Shaping a nanobody against a DUF2188 protein

A tryptophan, the bulkiest of amino acids, sits in a loop near the start of our target, a DUF2188 domain-containing protein from Hyphomicrobiales. The sequence shown may be just one domain of that protein.

Target: MPIYRLEPVDRDSPHWQRSWHRDVCLVGAASEAEARELAAAVFDQVVRHQGREPLVAPWSNKDLVTCTEADSVPDHMAEGMVALPDGLGGWQLRGQGVDSTEIDS

The binder is a nanobody (VHH) of 122 residues.

Starting design: QVQLVESGGGSAQPGGSLRLSCAVSGSIDNIEAAGWFRQAPGKQRELVARIKVSDGETNYADSVKGRFTISRDNGWNTVYLQSNSLKPEDSAVYYCNVLEWLKDTGFIPVYWGQGTQVTVSS

Structure prediction before any mutation:
Amino acid sequence: MPIYRLEPVDRDSPHWQRSWHRDVCLVGAASEAEARELAAAVFDQVVRHQGREPLVAPWSNKDLVTCTEADSVPDHMAEGMVALPDGLGGWQLRGQGVDSTEIDS
Amino acid sequence: QVQLVESGGGSAQPGGSLRLSCAVSGSIDNIEAAGWFRQAPGKQRELVARIKVSDGETNYADSVKGRFTISRDNGWNTVYLQSNSLKPEDSAVYYCNVLEWLKDTGFIPVYWGQGTQVTVSS
Repeated sequence: MPIYRLEPVDRDSPHWQRSWHRDVCLVGAASEAEARELAAAVFDQVVRHQGREPLVAPWSNKDLVTCTEADSVPDHMAEGMVALPDGLGGWQLRGQGVDSTEIDS
Repeated sequence: QVQLVESGGGSAQPGGSLRLSCAVSGSIDNIEAAGWFRQAPGKQRELVARIKVSDGETNYADSVKGRFTISRDNGWNTVYLQSNSLKPEDSAVYYCNVLEWLKDTGFIPVYWGQGTQVTVSS
């Protein structure tokens, strides 16, 4: 099962207002198209855009997000999951908990 | 295993209403958000409405604001989309989804239903 790395290209584009996340993510999916749909399902948001120009959803836009098969994959990454970076170069804990039992092998 | 089953779709006249329901079953410990998306033939699936568990914040696509309302029961066993003042452009397959946040990780499993058709005639 492929894991895709989706990476924003132009993070300063106003289109990123349509996403609450504008950094890399990993997505477990059977295809690039599915990976983009899952990322959009997680990160898309509606903003109060006051009519200057339409904003597009960035995760489905190949000019705004590249999609490649991931080189390294965290343990227990599975189809149908989206993973966020942890700010430390990995895909691990975002909170202060010491017992991460929700991802068992 | 989590299962989502949509219901309440069907045909409506312009100006009519439909109430979509999404029954959520299975073991979800940490729902982050629930939402409704729709997809018309030949178009990308688009966000219609989302509600966050943490604060109850709702978000709506501009095309449905003031007409559609997302809600849920107290236990998050059912998520609803009350769809009023329906227009022909609202015709699509509507999908509910649930985002689970796996505690103390960055992983977000995404669960989808099978979809329910909404058709607004004329």

That tryptophan is target W20. Numbering runs sequentially along each chain, with no antibody scheme. Each verdict on binding comes from a computed assessment of the interface, and the structures too are predicted, not measured. Every mutant is made from the working design, the best so far, and compared with it. Mutations are always in the binder.

Mutant 1. Q: The starting design has no reliable pose, so its residues have no contacts we can assign. What happens when W101F and V110A shrink two side chains in CDR3?

A: The mutant is a poorer predicted binder and is set aside. It has no reliable pose either. Both mutations remove nonpolar surface, but no contacts explain the result.

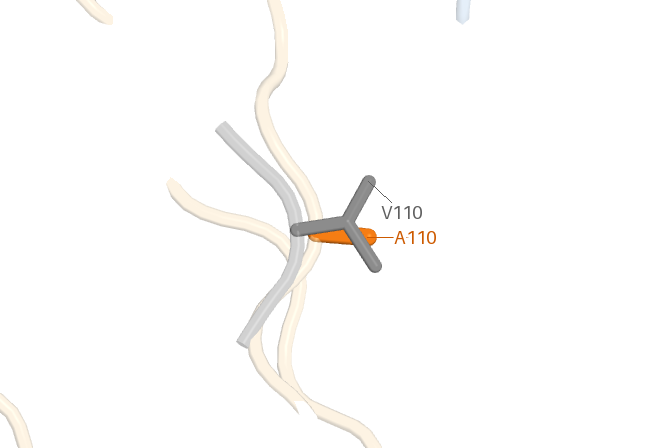
V110A, with the old binder laid onto the new pose and no target residue near enough to draw; close-ups show old side chains in gray, new ones in orange and target residues in blue. In every panel, a dashed line is a polar contact in that particular model; the text follows the consensus of the predictions, so the two can differ.

Mutant 2. Q: How does CDR3 respond when L102K introduces a positive charge and F107I trades an aromatic ring for a branched chain?

A: This pair scores below the working design and is dropped. The placement remains uncertain, so neither mutation can be tied to a lost contact.

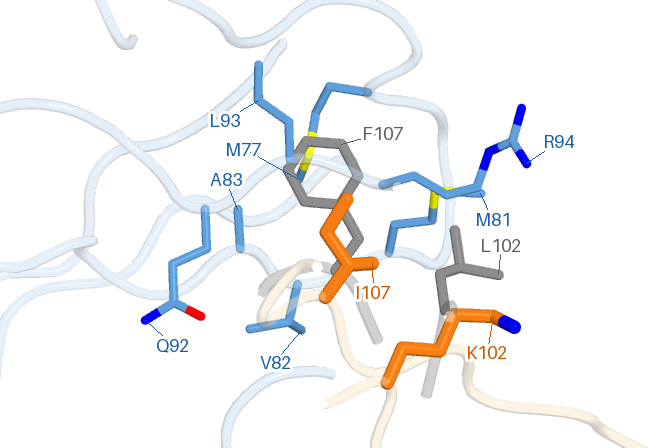
F107I and L102K, with target residues including M77, M81, A83 and L93.

Mutant 3. Q: N30Q lengthens an amide in CDR1, while F107D puts an acid in place of the CDR3 ring. What is their joint effect?

A: They are predicted to diminish binding and are not kept. F107D is the more drastic chemical change, but without a trustworthy pose or a single mutant, the cause stays open.

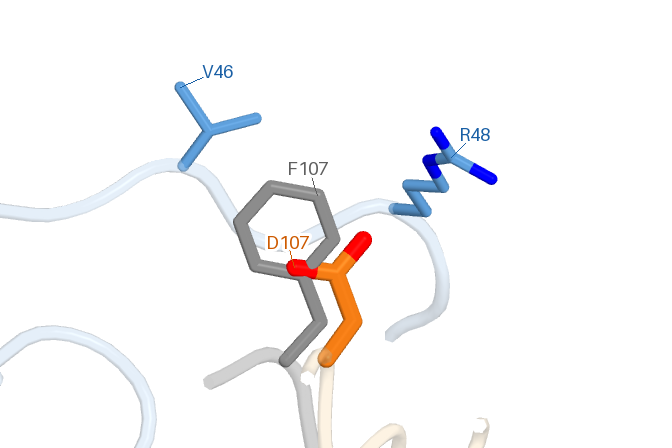
F107D near target V46 and R48, with the old binder laid onto the new pose.

Mutant 4. Q: What if CDR3 becomes more polar through G106D and V110N?

A: The result is a poorer predicted binder, and the working design stays. Losing glycine restricts a backbone and losing valine removes a hydrophobic group, but the model is too uncertain to show whether either matters.

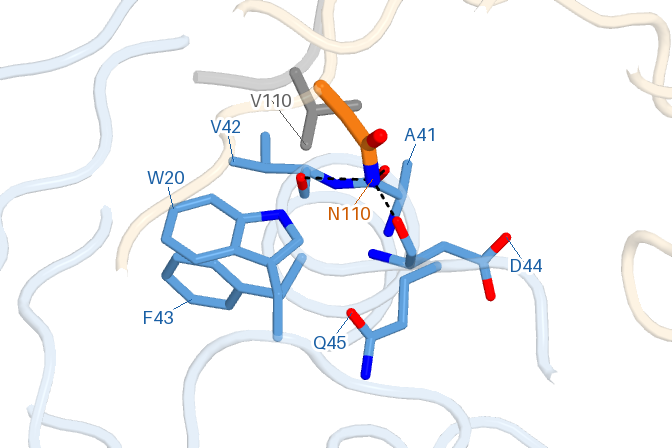
V110N near target W20, A41, V42 and Q45, with the old binder laid onto the new pose.

Mutant 5. Q: What does W101F do alone, leaving a smaller aromatic ring in CDR3?

A: It scores about level with the working design, still lacks a dependable pose, and is not adopted. This hints that the drop in mutant 1 involves V110A, alone or in combination.

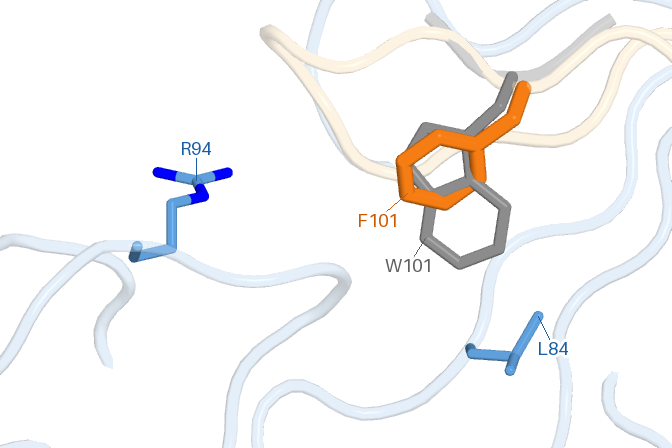
W101F with target L84 and R94.

Mutant 6. Q: I108L moves a branch point in a CDR3 side chain without changing its size. Does the prediction respond?

A: Yes, the mutant scores below the working design and is discarded. With neither version convincingly docked, contacts offer no explanation.

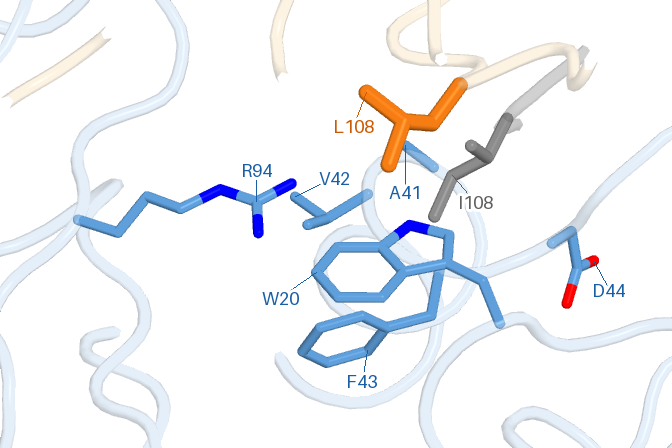
I108L near target W20, A41, V42 and R94, with the old binder laid onto the new pose.

Mutant 7. Q: W101L removes an aromatic ring from CDR3, and L102T makes its neighbor smaller and more polar. How do they fare?

A: Predicted binding diminishes, so both are left behind. The pose is still unresolved, and the two effects cannot be separated.

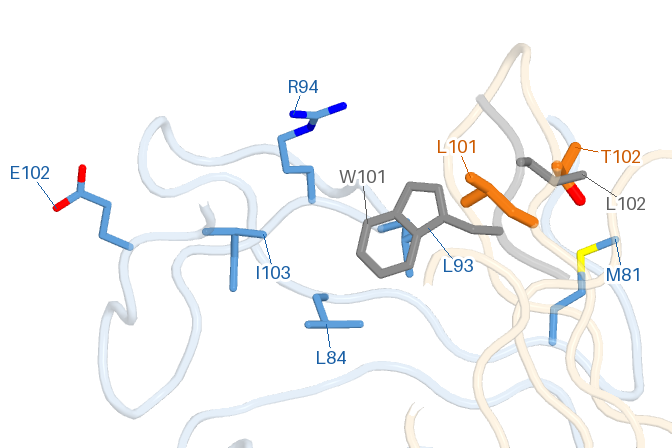
W101L and L102T, with target residues including M81, L84, L93 and I103.

Mutant 8. Q: What comes of L99I and F107V, which put two beta-branched side chains into CDR3?

A: The mutant is a poorer predicted binder, again without a settled pose, and is dropped. Three replacements of binder F107 have now fared badly. Its ring may be useful, though each came with a second mutation.

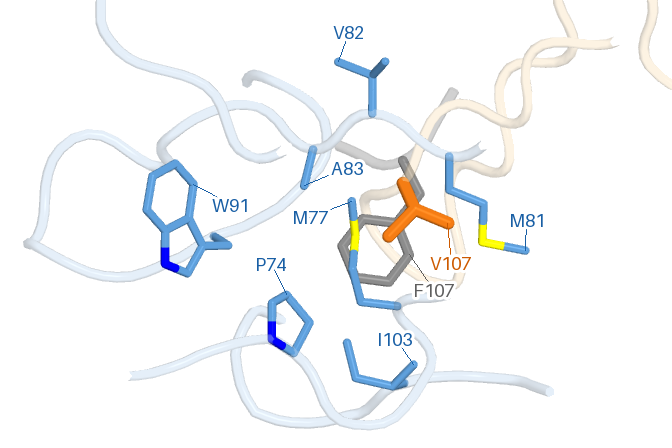
F107V, with target residues including P74, M77, M81 and W91.

Mutant 9. Q: Now L99I is paired with P109R, which exchanges a rigid CDR3 proline for a long, charged residue. Neither old residue has an assignable contact. What follows?

A: The pair scores far above the starting design and becomes the working design. A credible pose appears, with binder I99 against target V42 in a helix and binder R109 against target M81 in a strand. Removing proline frees a backbone NH and may help CDR3 lie alongside that strand, while arginine's long stem suits a methionine neighbor. Neither mutation is tested alone, so they share the credit.

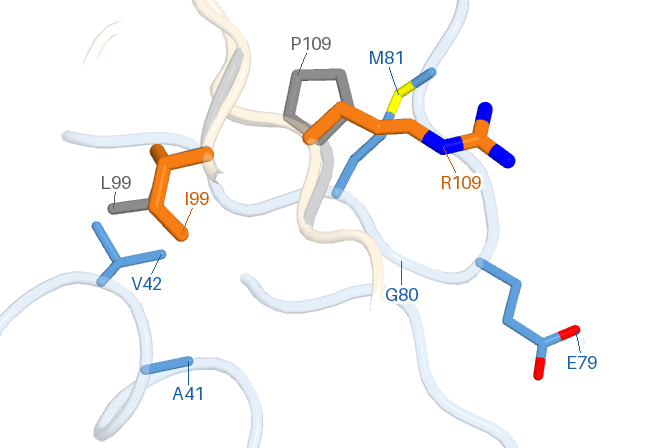
L99I and P109R, with target A41, V42, E79, G80 and M81.

Mutant 10. Q: Binder E32, in CDR1, makes no consistent contact with the target. What does E32W do?

A: It is predicted to boost binding greatly and is carried forward. Binder W32 rests against target W20, so a broad aromatic face probably covers nonpolar surface that glutamate could not use. Elsewhere, binder N59 gains a hydrogen bond to the backbone of target V46, and binder F107 meets target H76. Binder W101 trades target R94 for I103, and binder V110 loses target A41.

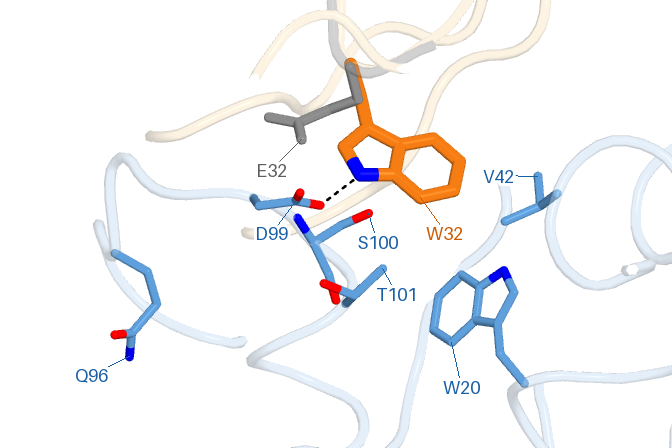
E32W, with target residues including W20, V42, D99 and S100.

Mutant 11. Q: In this working design, binder W101 in CDR3 lies against target G97, S100 and I103. What does W101F do in this setting?

A: Predicted binding is essentially unchanged, and tryptophan stays. Binder F101 only grazes target L93, G95 and Q96. Binder W32 loses target W20, and binder Q44 and N59 lose hydrogen bonds to the target backbone. The contacts do not explain why these losses cost so little, a warning against leaning on any single one.

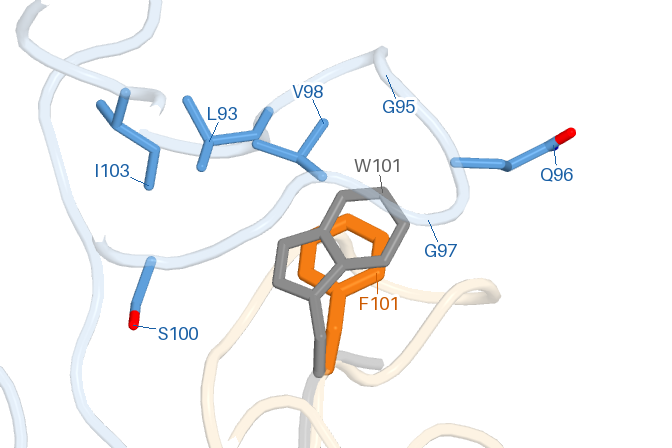
W101F, with target residues including L93, G97, S100 and I103.

Mutant 12. Q: Binder N59, in CDR2, touches target V46 and hydrogen-bonds to its backbone. Binder K103, in CDR3, brushes target L93, R94 and G95. What happens with N59S and K103S?

A: The mutant scores about the same and is not kept. Binder S59 has no lasting contact, S103 just reaches target R94, and binder W101 loses target I103. Both original side chains seem dispensable at this stage, unless opposing effects cancel.

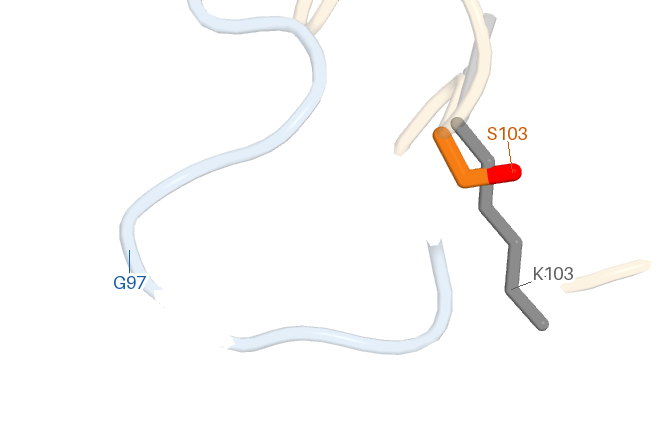
K103S with target G97.

Mutant 13. Q: In CDR3, binder N97 lightly touches target A41, while binder T105 sits against target H76 and shares a backbone hydrogen bond with target L93. What about N97K with T105V?

A: This is a far poorer predicted binder, and it is rejected. No reliable pose survives. A long, charged lysine may be hard to fit beside the target helix, or the threonine hydroxyl may help shape CDR3. Either mutation could be responsible.

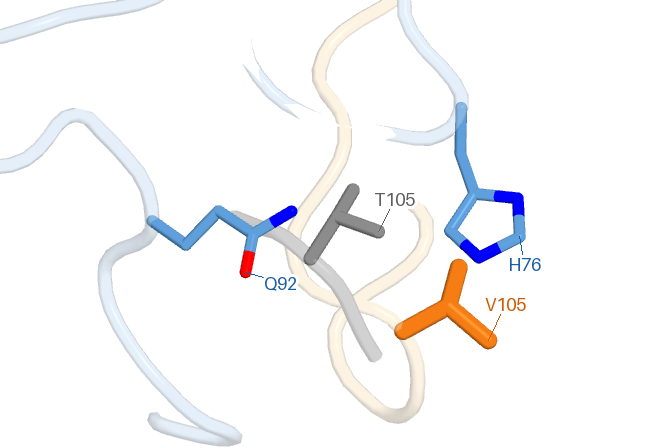
T105V near target H76 and Q92, with the mutant laid onto the earlier design's pose.

Mutant 14. Q: Binder I99 now only skims target A41 and V42. Binder V110, also in CDR3, presses on target L38 and forms a backbone hydrogen bond with target G80. How do I99N and V110M compare?

A: They score below the working design and are dropped. Binder N99 keeps the light contacts, and M110 keeps those of valine while adding target V42. Binder W32 and N59 gain contacts too, but framework residues F37, Q44 and L47 lose their hold on target A40, S60 and Q45, respectively. Perhaps the longer methionine shifts the binder, or the polar amide suits this nonpolar patch badly.

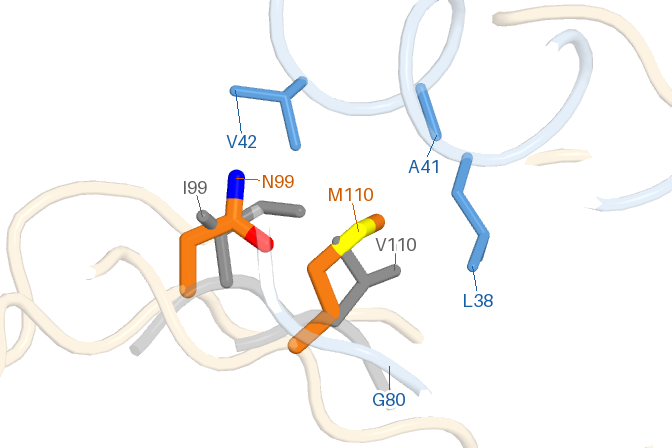
V110M and I99N, with target L38, A41, V42 and G80.

Mutant 15. Q: Binder I108, in CDR3, is now in contact with target V42 and L84, and its backbone hydrogen-bonds to target V82. What does I108L do here?

A: It is predicted to boost binding and joins the working design. Leucine retains the backbone bond and leans on target V98. Binder V110 regains target A41, while binder F107 loses target M81. The leucine shape may fit better once CDR3 is seated. The same mutation scored below the starting design in mutant 6, so its value depends on the surrounding sequence.

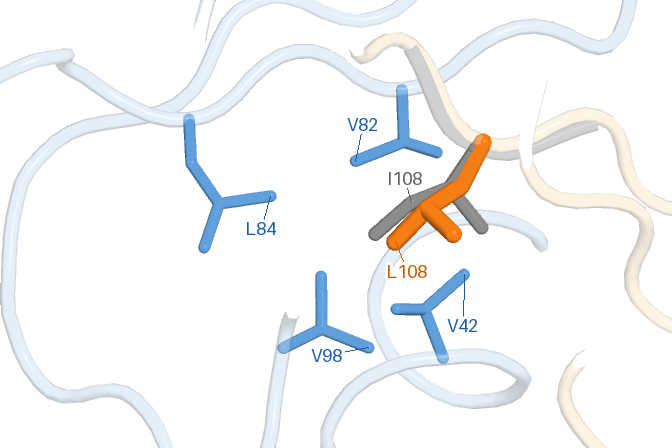
I108L with target V42, V82, L84 and V98.

Mutant 16. Q: Binder R50, in CDR2, hydrogen-bonds to the backbone of target D44. Binder F107, in CDR3, nestles among target P74, H76, M77, A83, W91 and Q92. What results from R50G with F107W?

A: The mutant is a better predicted binder, and both mutations are kept. Binder W107 covers target P74, M77, M81 and A83 and hydrogen-bonds to the backbone of target W91, which a phenylalanine ring cannot do. Binder G50 hardly reaches target Q45, but removing arginine may let its neighbors settle: binder W32 and K52 take over target V46 from binder N59, which now bonds to the backbone of target Q45. The gain could come from either mutation or both.

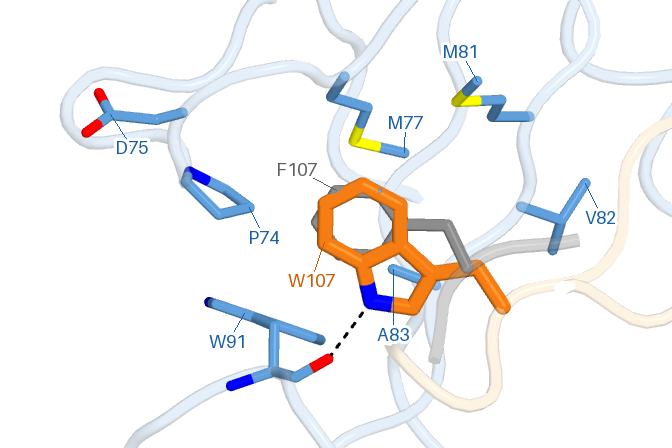
F107W, with target residues including P74, M77, M81, A83 and W91.

Mutant 17. Q: Binder V110 sits against target L38 and A41 and has its backbone bond to target G80. What is the effect of V110S alone?

A: Predicted binding diminishes sharply, the pose becomes unreliable, and valine stays. Serine could make the same backbone bond, so the side chain is the likely cause. Valine offers nonpolar contact with the target helix and favors an extended backbone, and serine is weaker on both counts.

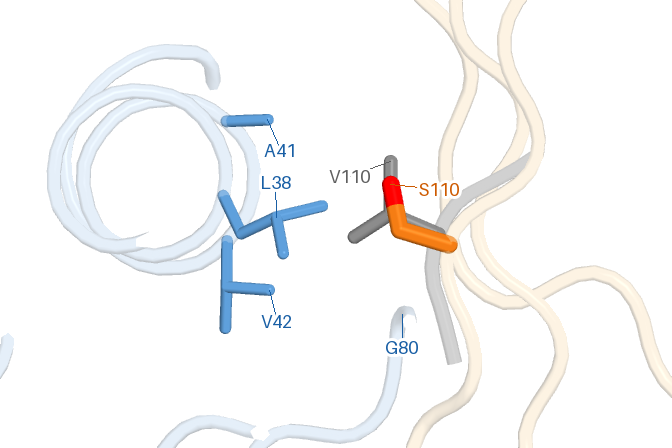
V110S near target L38, A41, V42 and G80, with the mutant laid onto the earlier design's pose.

Mutant 18. Q: In CDR3, binder L102 touches target M81. Binder L108 now rests on target W20 and V42, still backbone-bonded to target V82. What if L102W enlarges one and L108V shortens the other?

A: The mutant scores far below the working design and is discarded, with no dependable pose left. Tryptophan may crowd target M81, or valine may fall short of target W20. The pair does not tell us which.

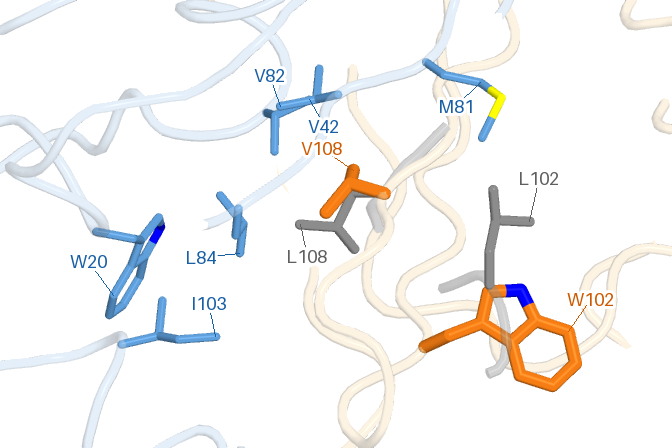
L108V and L102W, with target residues including W20, V42, M81 and V82.

Mutant 19. Q: Binder A34, in CDR1, makes glancing contact with target Q45, and binder V110 holds target L38, A41 and G80 as before. How do A34V and V110M fare together?

A: They make a much poorer predicted binder that cannot be placed with confidence, and they are not kept. Both add bulk where room may be limited. V110M also appears in mutant 14, which casts suspicion on it, but it is never tested alone.

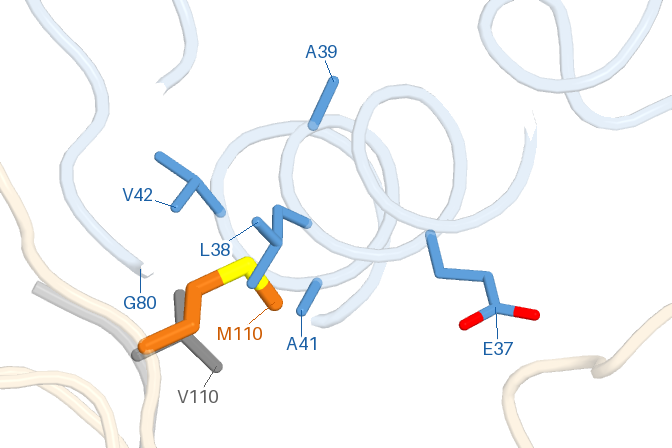
V110M near target L38, A41, V42 and G80, with the mutant laid onto the earlier design's pose.

The best design overall is mutant 16, carrying E32W, R50G, L99I, F107W, I108L and P109R. It is a far better predicted binder than the start, and its interface is modelled with confidence.

Final design: QVQLVESGGGSAQPGGSLRLSCAVSGSIDNIWAAGWFRQAPGKQRELVAGIKVSDGETNYADSVKGRFTISRDNGWNTVYLQSNSLKPEDSAVYYCNVIEWLKDTGWLRVYWGQGTQVTVSS

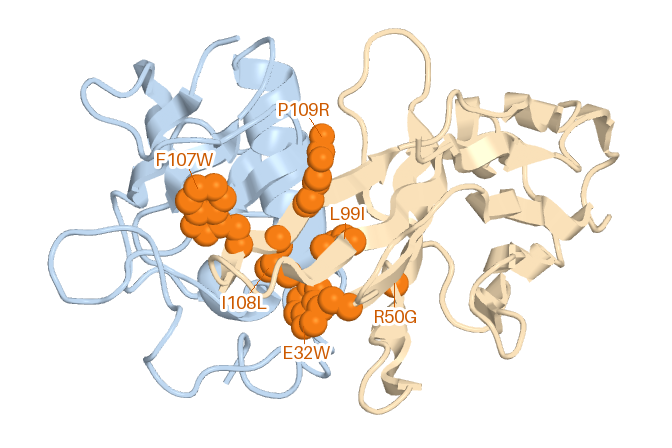
The whole final complex, with the target in pale blue, the binder in pale orange and the side chains that differ from the start as orange spheres.

What does this target want? The predictions favor a CDR3 that runs along the target strand, with backbone hydrogen bonds from binder L108 to target V82 and from binder V110 to target G80. Position 110 does best with a compact, nonpolar valine against target L38 and A41. Position 108 prefers leucine once the loop is seated, and isoleucine at 99 adds cover on target A41 and V42. Around target M81, the favored set is a large aromatic at binder 107, arginine in place of proline at 109, and leucine at 102. In CDR1, tryptophan at 32, against target W20 and V46, gives the largest predicted gain from a single mutation.

Polar contacts complete the modelled interface. Binder R45, K52 and E57 form salt bridges with target E37, D104 and R48, respectively, though none is tested by mutation. Binder N97 hydrogen-bonds to target Q45, and the backbone of binder T105 to that of target L93. Binder positions 59 and 103 appear tolerant, and 101 accepts either aromatic tried.

The predictions argue most directly against a small polar residue at binder 110. With less certainty, since the mutations come in pairs, they also disfavor losing the ring at 107, adding bulk at 34, 102 or 110, shortening 108, making 99 polar, and combining lysine at 97 with valine at 105.